A helical minibinder against a TRM10-type methyltransferase domain

Arg40 stood in the middle of the target site, its long, positively charged side chain lying between a pair of prolines and a patch of aromatic and small polar residues.The target was the SAM-dependent methyltransferase domain of tRNA (guanine(9)-N1)-methyltransferase from Debaryomyces hansenii, and the binder was an 84-residue miniprotein that met it with two helices.

Target sequence: RAKVAPQEQIDTDVKIIMDCEFDSLMNDKEIVSLSNQITRSYSAKKHSTYDVQLDITSFNKNLKKRFEKAIPQYDKWTNVTFVENDKLEDILPMDDKQALSKYVYLTADTDEVIDTLEPHHTYIIGGIVDKNRYKNLCLNKAQSLGLKIGRLPIDKFIKMNGRQVLATSHVFELCCKWFENDKDWGKAFNEVLPPRKVKG

Starting binder sequence: SLLRNAIEEIQEMFAEFIEEYLDIVRETLGSGGVTAEDRAEYFQRLFERFLGFAEEVIESYLLARAERLAAGGPTDAEELAAEQ

Predicted starting complex, target first:
Amino acid sequence: RAKVAPQEQIDTDVKIIMDCEFDSLMNDKEIVSLSNQITRSYSAKKHSTYDVQLDITSFNKNLKKRFEKAIPQYDKWTNVTFVENDKLEDILPMDDKQALSKYVYLTADTDEVIDTLEPHHTYIIGGIVDKNRYKNLCLNKAQSLGLKIGRLPIDKFIKMNGRQVLATSHVFELCCKWFENDKDWGKAFNEVLPPRKVKG
Amino acid sequence: SLLRNAIEEIQEMFAEFIEEYLDIVRETLGSGGVTAEDRAEYFQRLFERFLGFAEEVIESYLLARAERLAAGGPTDAEELAAEQ
């Protein structure tokens, strides 16, 4: 499948933030895995007919060092922004409740389902590889910041077998495929997720 | 060196692709809900993702090499020798 030139992509006016503030919680192998998931997300972004914006935030510790070694021209990636802020809240409109209401932290640890990705909204996903050892990490962070919280409607389309957390790269790719499939989550899940996680 | 780093990254990505596929095979063997054809389709999807990732690594390497050579820096051979 061929890459899509940026000017040929359809703008969704949807942004994904990969919140990488959890750098110190990961070991060396997990940092490499997260780096690979970001690269997978960039590849998915370049092959989509839709432009979902992607910011990699709190990009300032071991993850940055990994990129400098392994993918030294990452700053030339098109339409992806690496932001070296310290904390997520440093780049959010914390003093404007109306603006802040357009930000939704996605986590599997909530019962609130998000059925659509809305224009002018930013959806935040935790940039962490932890094999689910930090329960409620992203939920607690989002609550402490007063952010809206939601989860993708996975359980409507996939038999869950005790593994309900999606890898960071899967979430970004699902957002792209959702637009590509006329906003049909079932089709998006079928294209992205392994066979054990989709309905027969 | 630029070349060594690119090669190592592609090797790591390939290893992750293979492990991801084998995990699905191990989890679905004996399962009536996942066929050999489902696993083959998943293999193809994983392989396409690997090719996309490898493409990005190669493009980054080629750009970095071109910039280094334009600035009068060492060739790949010179840099690999210095790493020994």

All structures and shifts in binding described here were computed, and none was checked by experiment. Each variant was made from the current lead, initially the starting binder.

The first variant, E16I, replaced a glutamate in binder helix 1 that hydrogen-bonded to target Asn36. Predicted affinity turned out about the same, and the change was not kept. Ile16 only grazed target Val32, Asn36 and Arg40, suggesting that the lost hydrogen bond had been worth little.

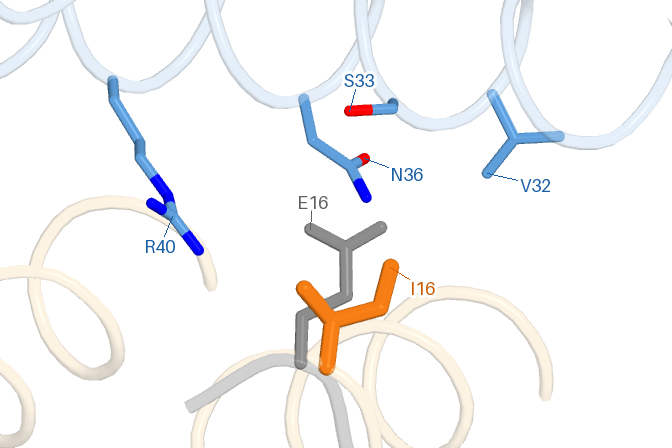
E16I near target Val32, Ser33, Asn36 and Arg40, with the old side chain gray, the new one orange and target residues blue. Only one of the repeated predictions is pictured each time, with dashes for its possible hydrogen bonds; the description keeps to bonds found in a majority of the models.

I24F+E27D altered two more residues of helix 1: Ile24, which rested on target Pro194 and Pro195, and Glu27, which formed a salt bridge with target Arg196. Modelled binding paralleled that of the current lead, which stayed. Phe24 covered the same prolines, while the shorter Asp27 lost the bridge. New contacts elsewhere may have offset that loss.

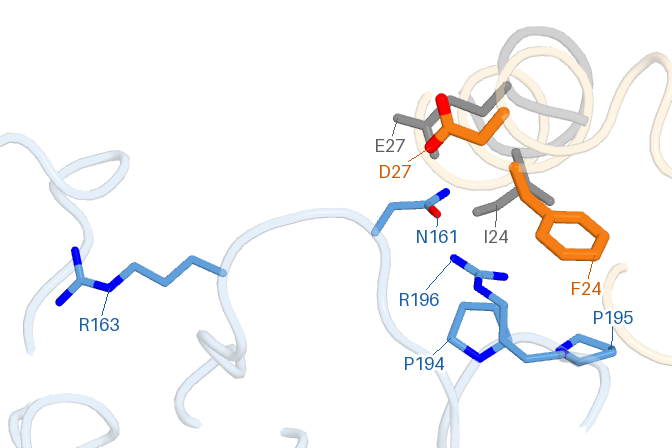
I24F+E27D with target Asn161, Pro194, Pro195 and Arg196.

I24Y+E56I changed the same proline-facing isoleucine together with Glu56 of helix 2, which paired with target Lys3 and Lys46 and lay against target Tyr42. The predicted affinity far exceeded that of the current lead, and both changes were carried forward. Ile56 nestled among target Thr39, Tyr42, Ser43 and Trp77, and Tyr24 kept the proline contacts while adding a hydrogen bond to the Pro195 backbone. The partly aromatic patch probably suited a branched hydrocarbon better than a carboxylate, which is costly to remove from water, although neither change was made alone.

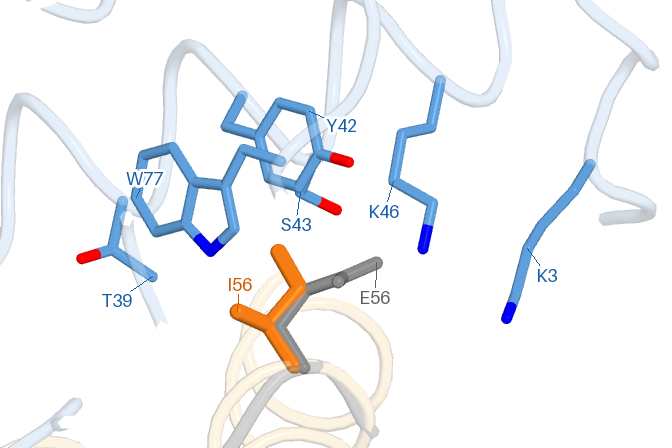
E56I with target Lys3, Thr39, Tyr42, Ser43, Lys46 and Trp77.

E9T+M13L+G33D involved helix 1 and the loop after it. Glu9 paired with target Arg66 and touched Ala70, Met13 touched target Thr39, and Gly33 had no lasting partner. Computed affinity was essentially unchanged, and the set was not adopted. Thr9 retained only Ala70, Leu13 lay against target Asn36, and Asp33 brushed target Lys197. A new salt bridge from binder Glu8 to target Lys69 may have balanced the losses.

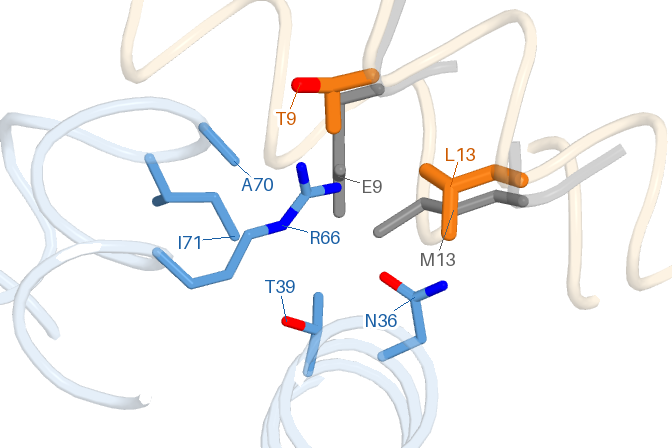
E9T+M13L with target Asn36, Thr39, Arg66 and Ala70.

Y24H+S60L+L63Q replaced the tyrosine on the prolines and two residues of helix 2. Ser60 touched target Ile71 and hydrogen-bonded to the backbone of target Gln73, on which Leu63 also rested. In the prediction, this variant underperformed the current lead by a wide margin. His24 and Leu60 both touched the target but lacked the backbone hydrogen bonds, and Gln63 hardly reached it. Losing these close fits was a plausible cause, though the cost could not be divided among them.

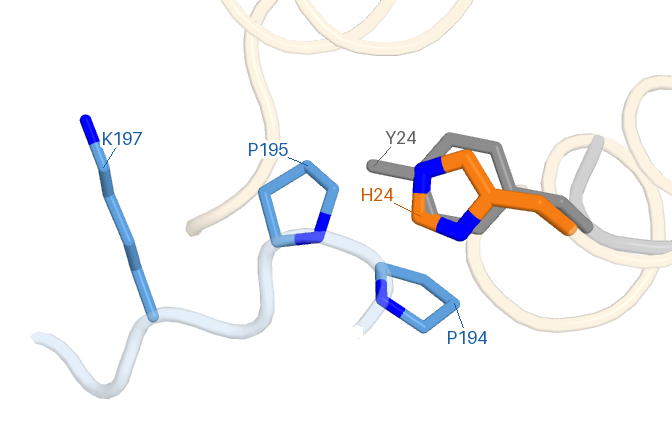
Y24H with target Pro194, Pro195 and Lys197.

F53M exchanged a helix 2 phenylalanine that lay across target Thr39, Arg40 and Ser43. The expected affinity exceeded that of the current lead, and the change was kept. Met53 contacted target Asn36, Thr39 and Arg40. Its flexible chain probably followed this helical surface more closely than a rigid ring could.

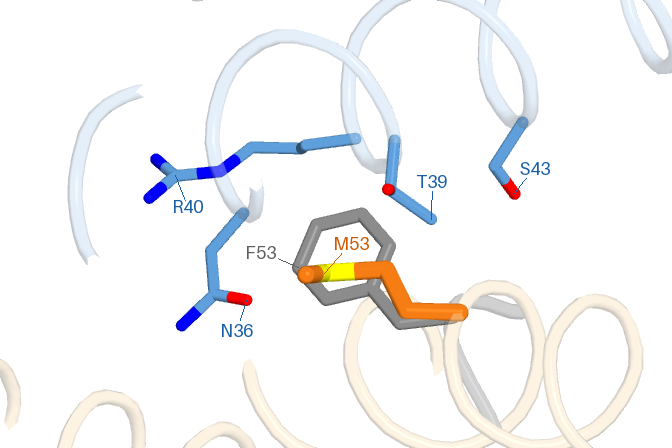
F53M with target Asn36, Thr39, Arg40 and Ser43.

E9T+M13L+G33D was then applied to the new lead, where Glu9 still met target Arg66 and Ala70, Met13 touched target Asn36 and Thr39, and Gly33 skimmed target Arg196. Predicted affinity turned out much the same, so the lead stood. Asp33 made a backbone-to-backbone hydrogen bond with target Lys197, and binder Glu12 took over the bridge to Arg66. The interface appeared to trade contacts without net gain.

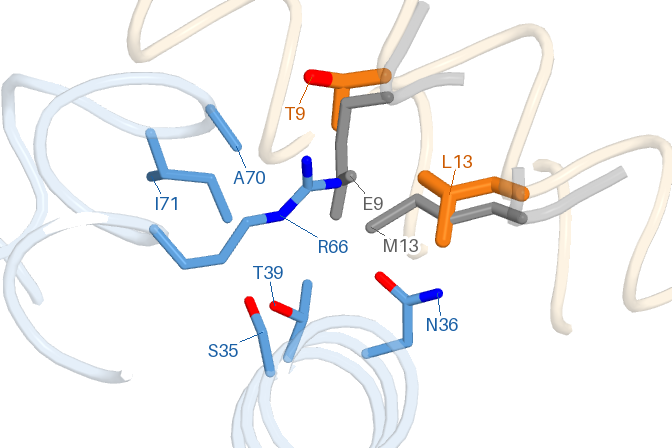
E9T+M13L with target Ser35, Asn36, Thr39, Arg66 and Ala70.

E8Q+V34Y+S60L changed two residues with only glancing contacts, Glu8 near target Lys69 and the loop's Val34 near target Pro195 and Arg196, along with Ser60 at the target's Gln73 backbone. Modelled binding fell far short of the current lead. Gln8 had no steady partner, Tyr34 leaned on Arg196, and Leu60 touched target Gln73 and Trp77 without the hydrogen bond. Both variants containing S60L had thus fared badly, which suggested, without proving, that this spot needed a small hydrogen-bonding side chain.

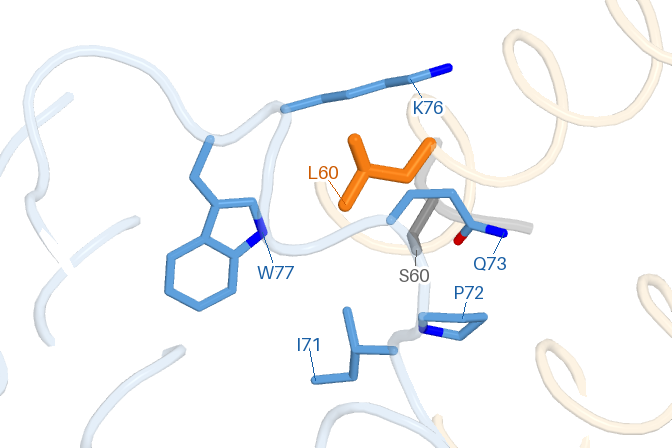
S60L with target Ile71, Pro72, Gln73, Lys76 and Trp77.

Y24F removed the hydroxyl from the binder tyrosine that covered both target prolines and bonded to the Pro195 backbone. The computed affinity roughly equalled that of the current lead, and tyrosine was retained. Phe24 kept the packing without the bond. The hydroxyl therefore seemed dispensable, and because phenylalanine had also brought no evident gain over isoleucine, E56I became the likelier source of the earlier large improvement.

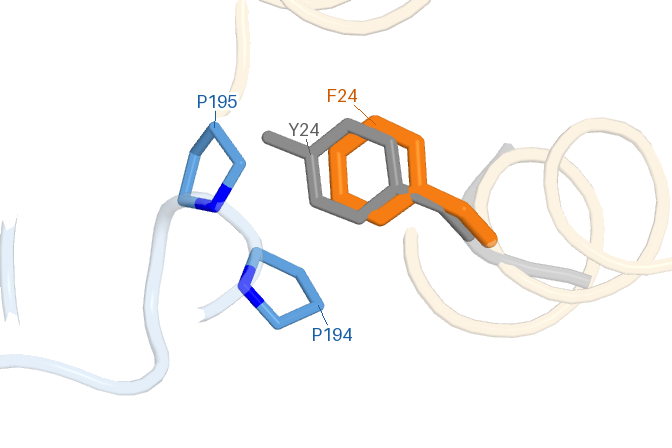
Y24F with target Pro194 and Pro195.

N5T+L63E altered Asn5, early in helix 1 against target Lys69, and Leu63, against target Gln73. Affinity was predicted to be lower. Both new residues kept those partners, but binder Val57 and Ala64 lost their contacts with target Ile71 and Gln73, respectively. A charge in place of leucine may have loosened this end of helix 2, though N5T could have contributed.

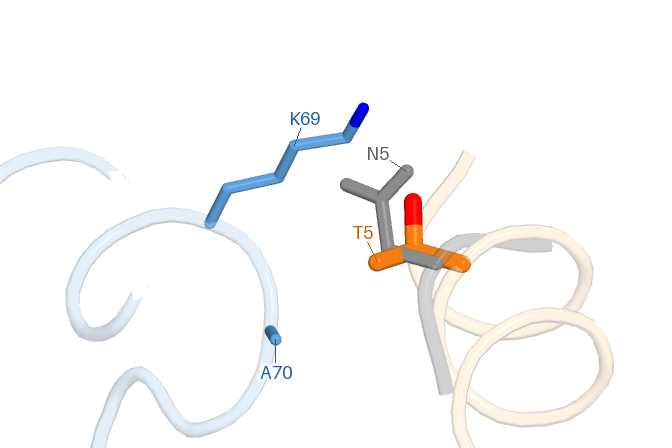
N5T with target Lys69 and Ala70.

N5E+E48Y changed the same asparagine beside target Lys69 and a helix 2 glutamate with no regular target contact. The variant slightly underperformed the current lead in modelled binding. Glu5 touched Lys69 without forming a salt bridge, and Tyr48 remained unengaged. These contacts did not clearly explain the small decline.

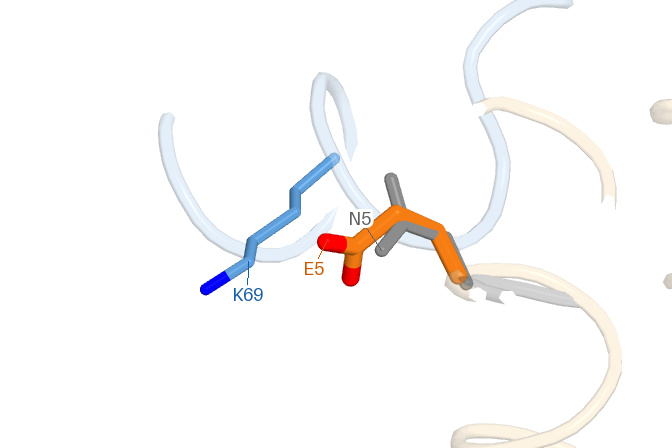
N5E with target Lys69.

E9T+M13L+R49T again replaced Glu9, by target Arg66 and Ala70, and Met13, by target Asn36 and Thr39. It also replaced Arg49 of helix 2, which paired with target Glu173 but pressed against the like-charged target Arg40. The predicted affinity slightly exceeded that of the current lead, and all three changes were kept. Thr9 touched Ala70, Leu13 touched Asn36, and Thr49 rested on Arg40. Since the first two changes had been neutral alongside G33D, relief of charge repulsion was the likeliest explanation, although R49T was never tested alone.

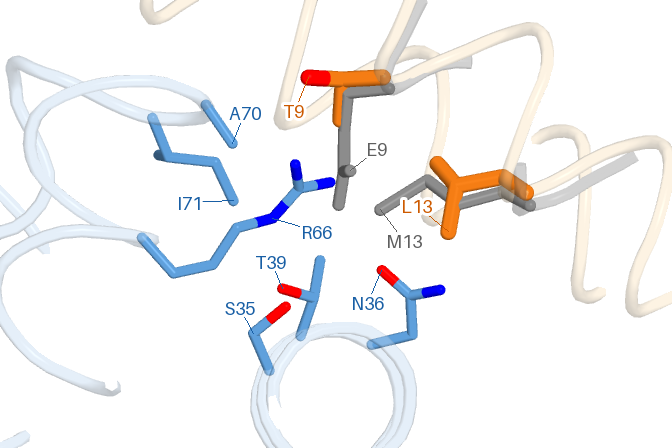
E9T+M13L with target Asn36, Thr39, Arg66, Ala70 and Ile71.

T9K+Y24F+R45H changed Thr9 on target Ala70, Tyr24 on the prolines, and Arg45 of helix 2, which hydrogen-bonded to the backbone of target Glu191 and Leu193. Computed affinity turned out lower. Lys9 bonded to target Ser35 and Asn36 but brought a positive charge close to Arg66, while the shorter His45 lost both backbone bonds. Phe24 stayed on the prolines and had been neutral alone, so the other two changes were the more probable causes.

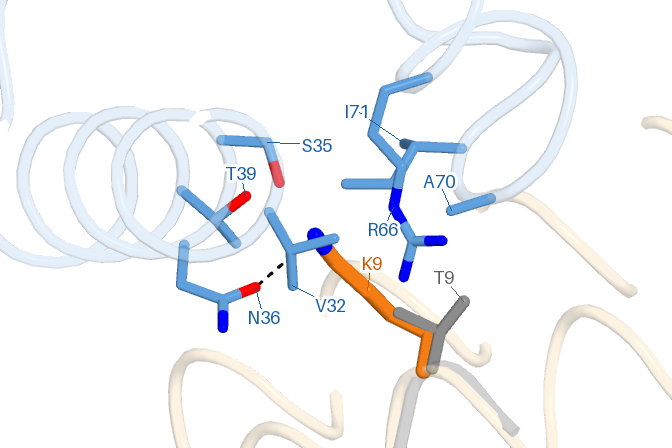
T9K with target Ser35, Asn36, Arg66, Ala70 and Ile71.

N5D+G33D+M53Q replaced Asn5 on target Lys69, Gly33 at the fringe of target Lys197, and Met53 on target Asn36, Thr39 and Arg40. Predicted binding paralleled that of the current lead, which was retained. Asp5 kept its partner, and Asp33 bonded through its backbone to Lys197. Gln53 lay on Thr39 and Arg40 and bonded to the Asn36 backbone, suggesting that a flexible polar chain of similar length could stand in for methionine.

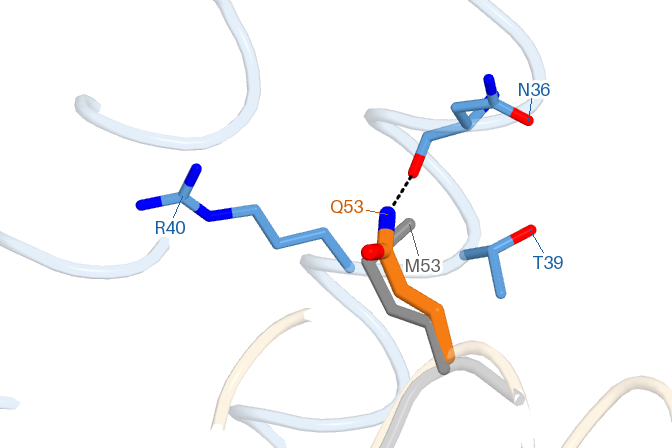
M53Q with target Asn36, Thr39 and Arg40.

E20Y replaced a helix 1 glutamate that formed a salt bridge with target Arg40. The expected affinity about equalled that of the current lead, and the change was not kept. Tyr20 lay against the same arginine, so ring packing apparently compensated for the lost ion pair.

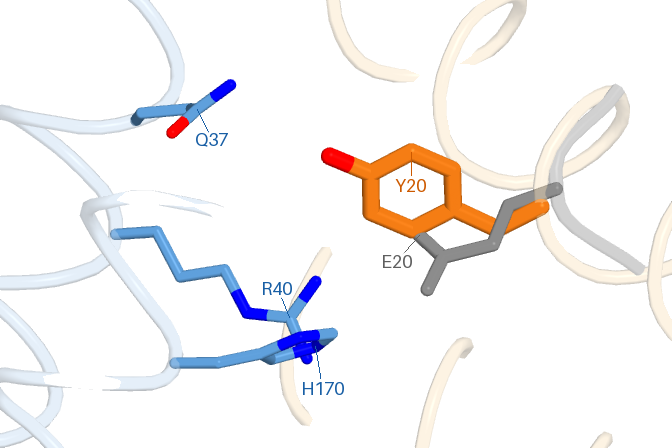
E20Y with target Gln37, Arg40 and His170.

The best design overall carried E9T+M13L+I24Y+R49T+F53M+E56I. It was predicted to bind far better than the starting binder, with a confidently modelled interface.

Final binder sequence: SLLRNAIETIQELFAEFIEEYLDYVRETLGSGGVTAEDRAEYFQRLFETFLGMAEIVIESYLLARAERLAAGGPTDAEELAAEQ

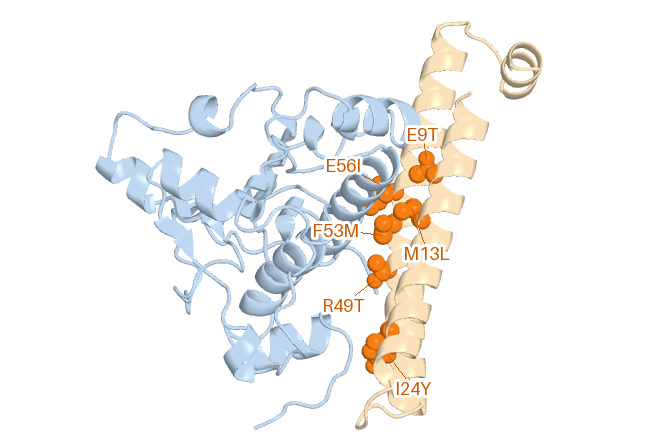
The final complex, with the target pale blue, the binder pale orange and side chains that differ from the start shown as orange spheres.

The predictions favored a binder centered on helix 2, with a branched hydrophobic residue at position 56 against target Tyr42 and Trp77, and a flexible chain such as methionine at 53 along target Thr39 and Arg40. On the evidence of combined changes, they also favored a neutral residue at 49, serine at 60 and arginine at 45 to bond with the target backbone, and leucine at 63 beside target Gln73. At position 24, tyrosine and phenylalanine covered the target prolines equally well, while the polar contacts at 16, 20 and 27 were replaceable. The likely things to avoid were bulk at 60, a short side chain at 45, a carboxylate at 56 or 63, and positive charge close to target Arg40 or Arg66.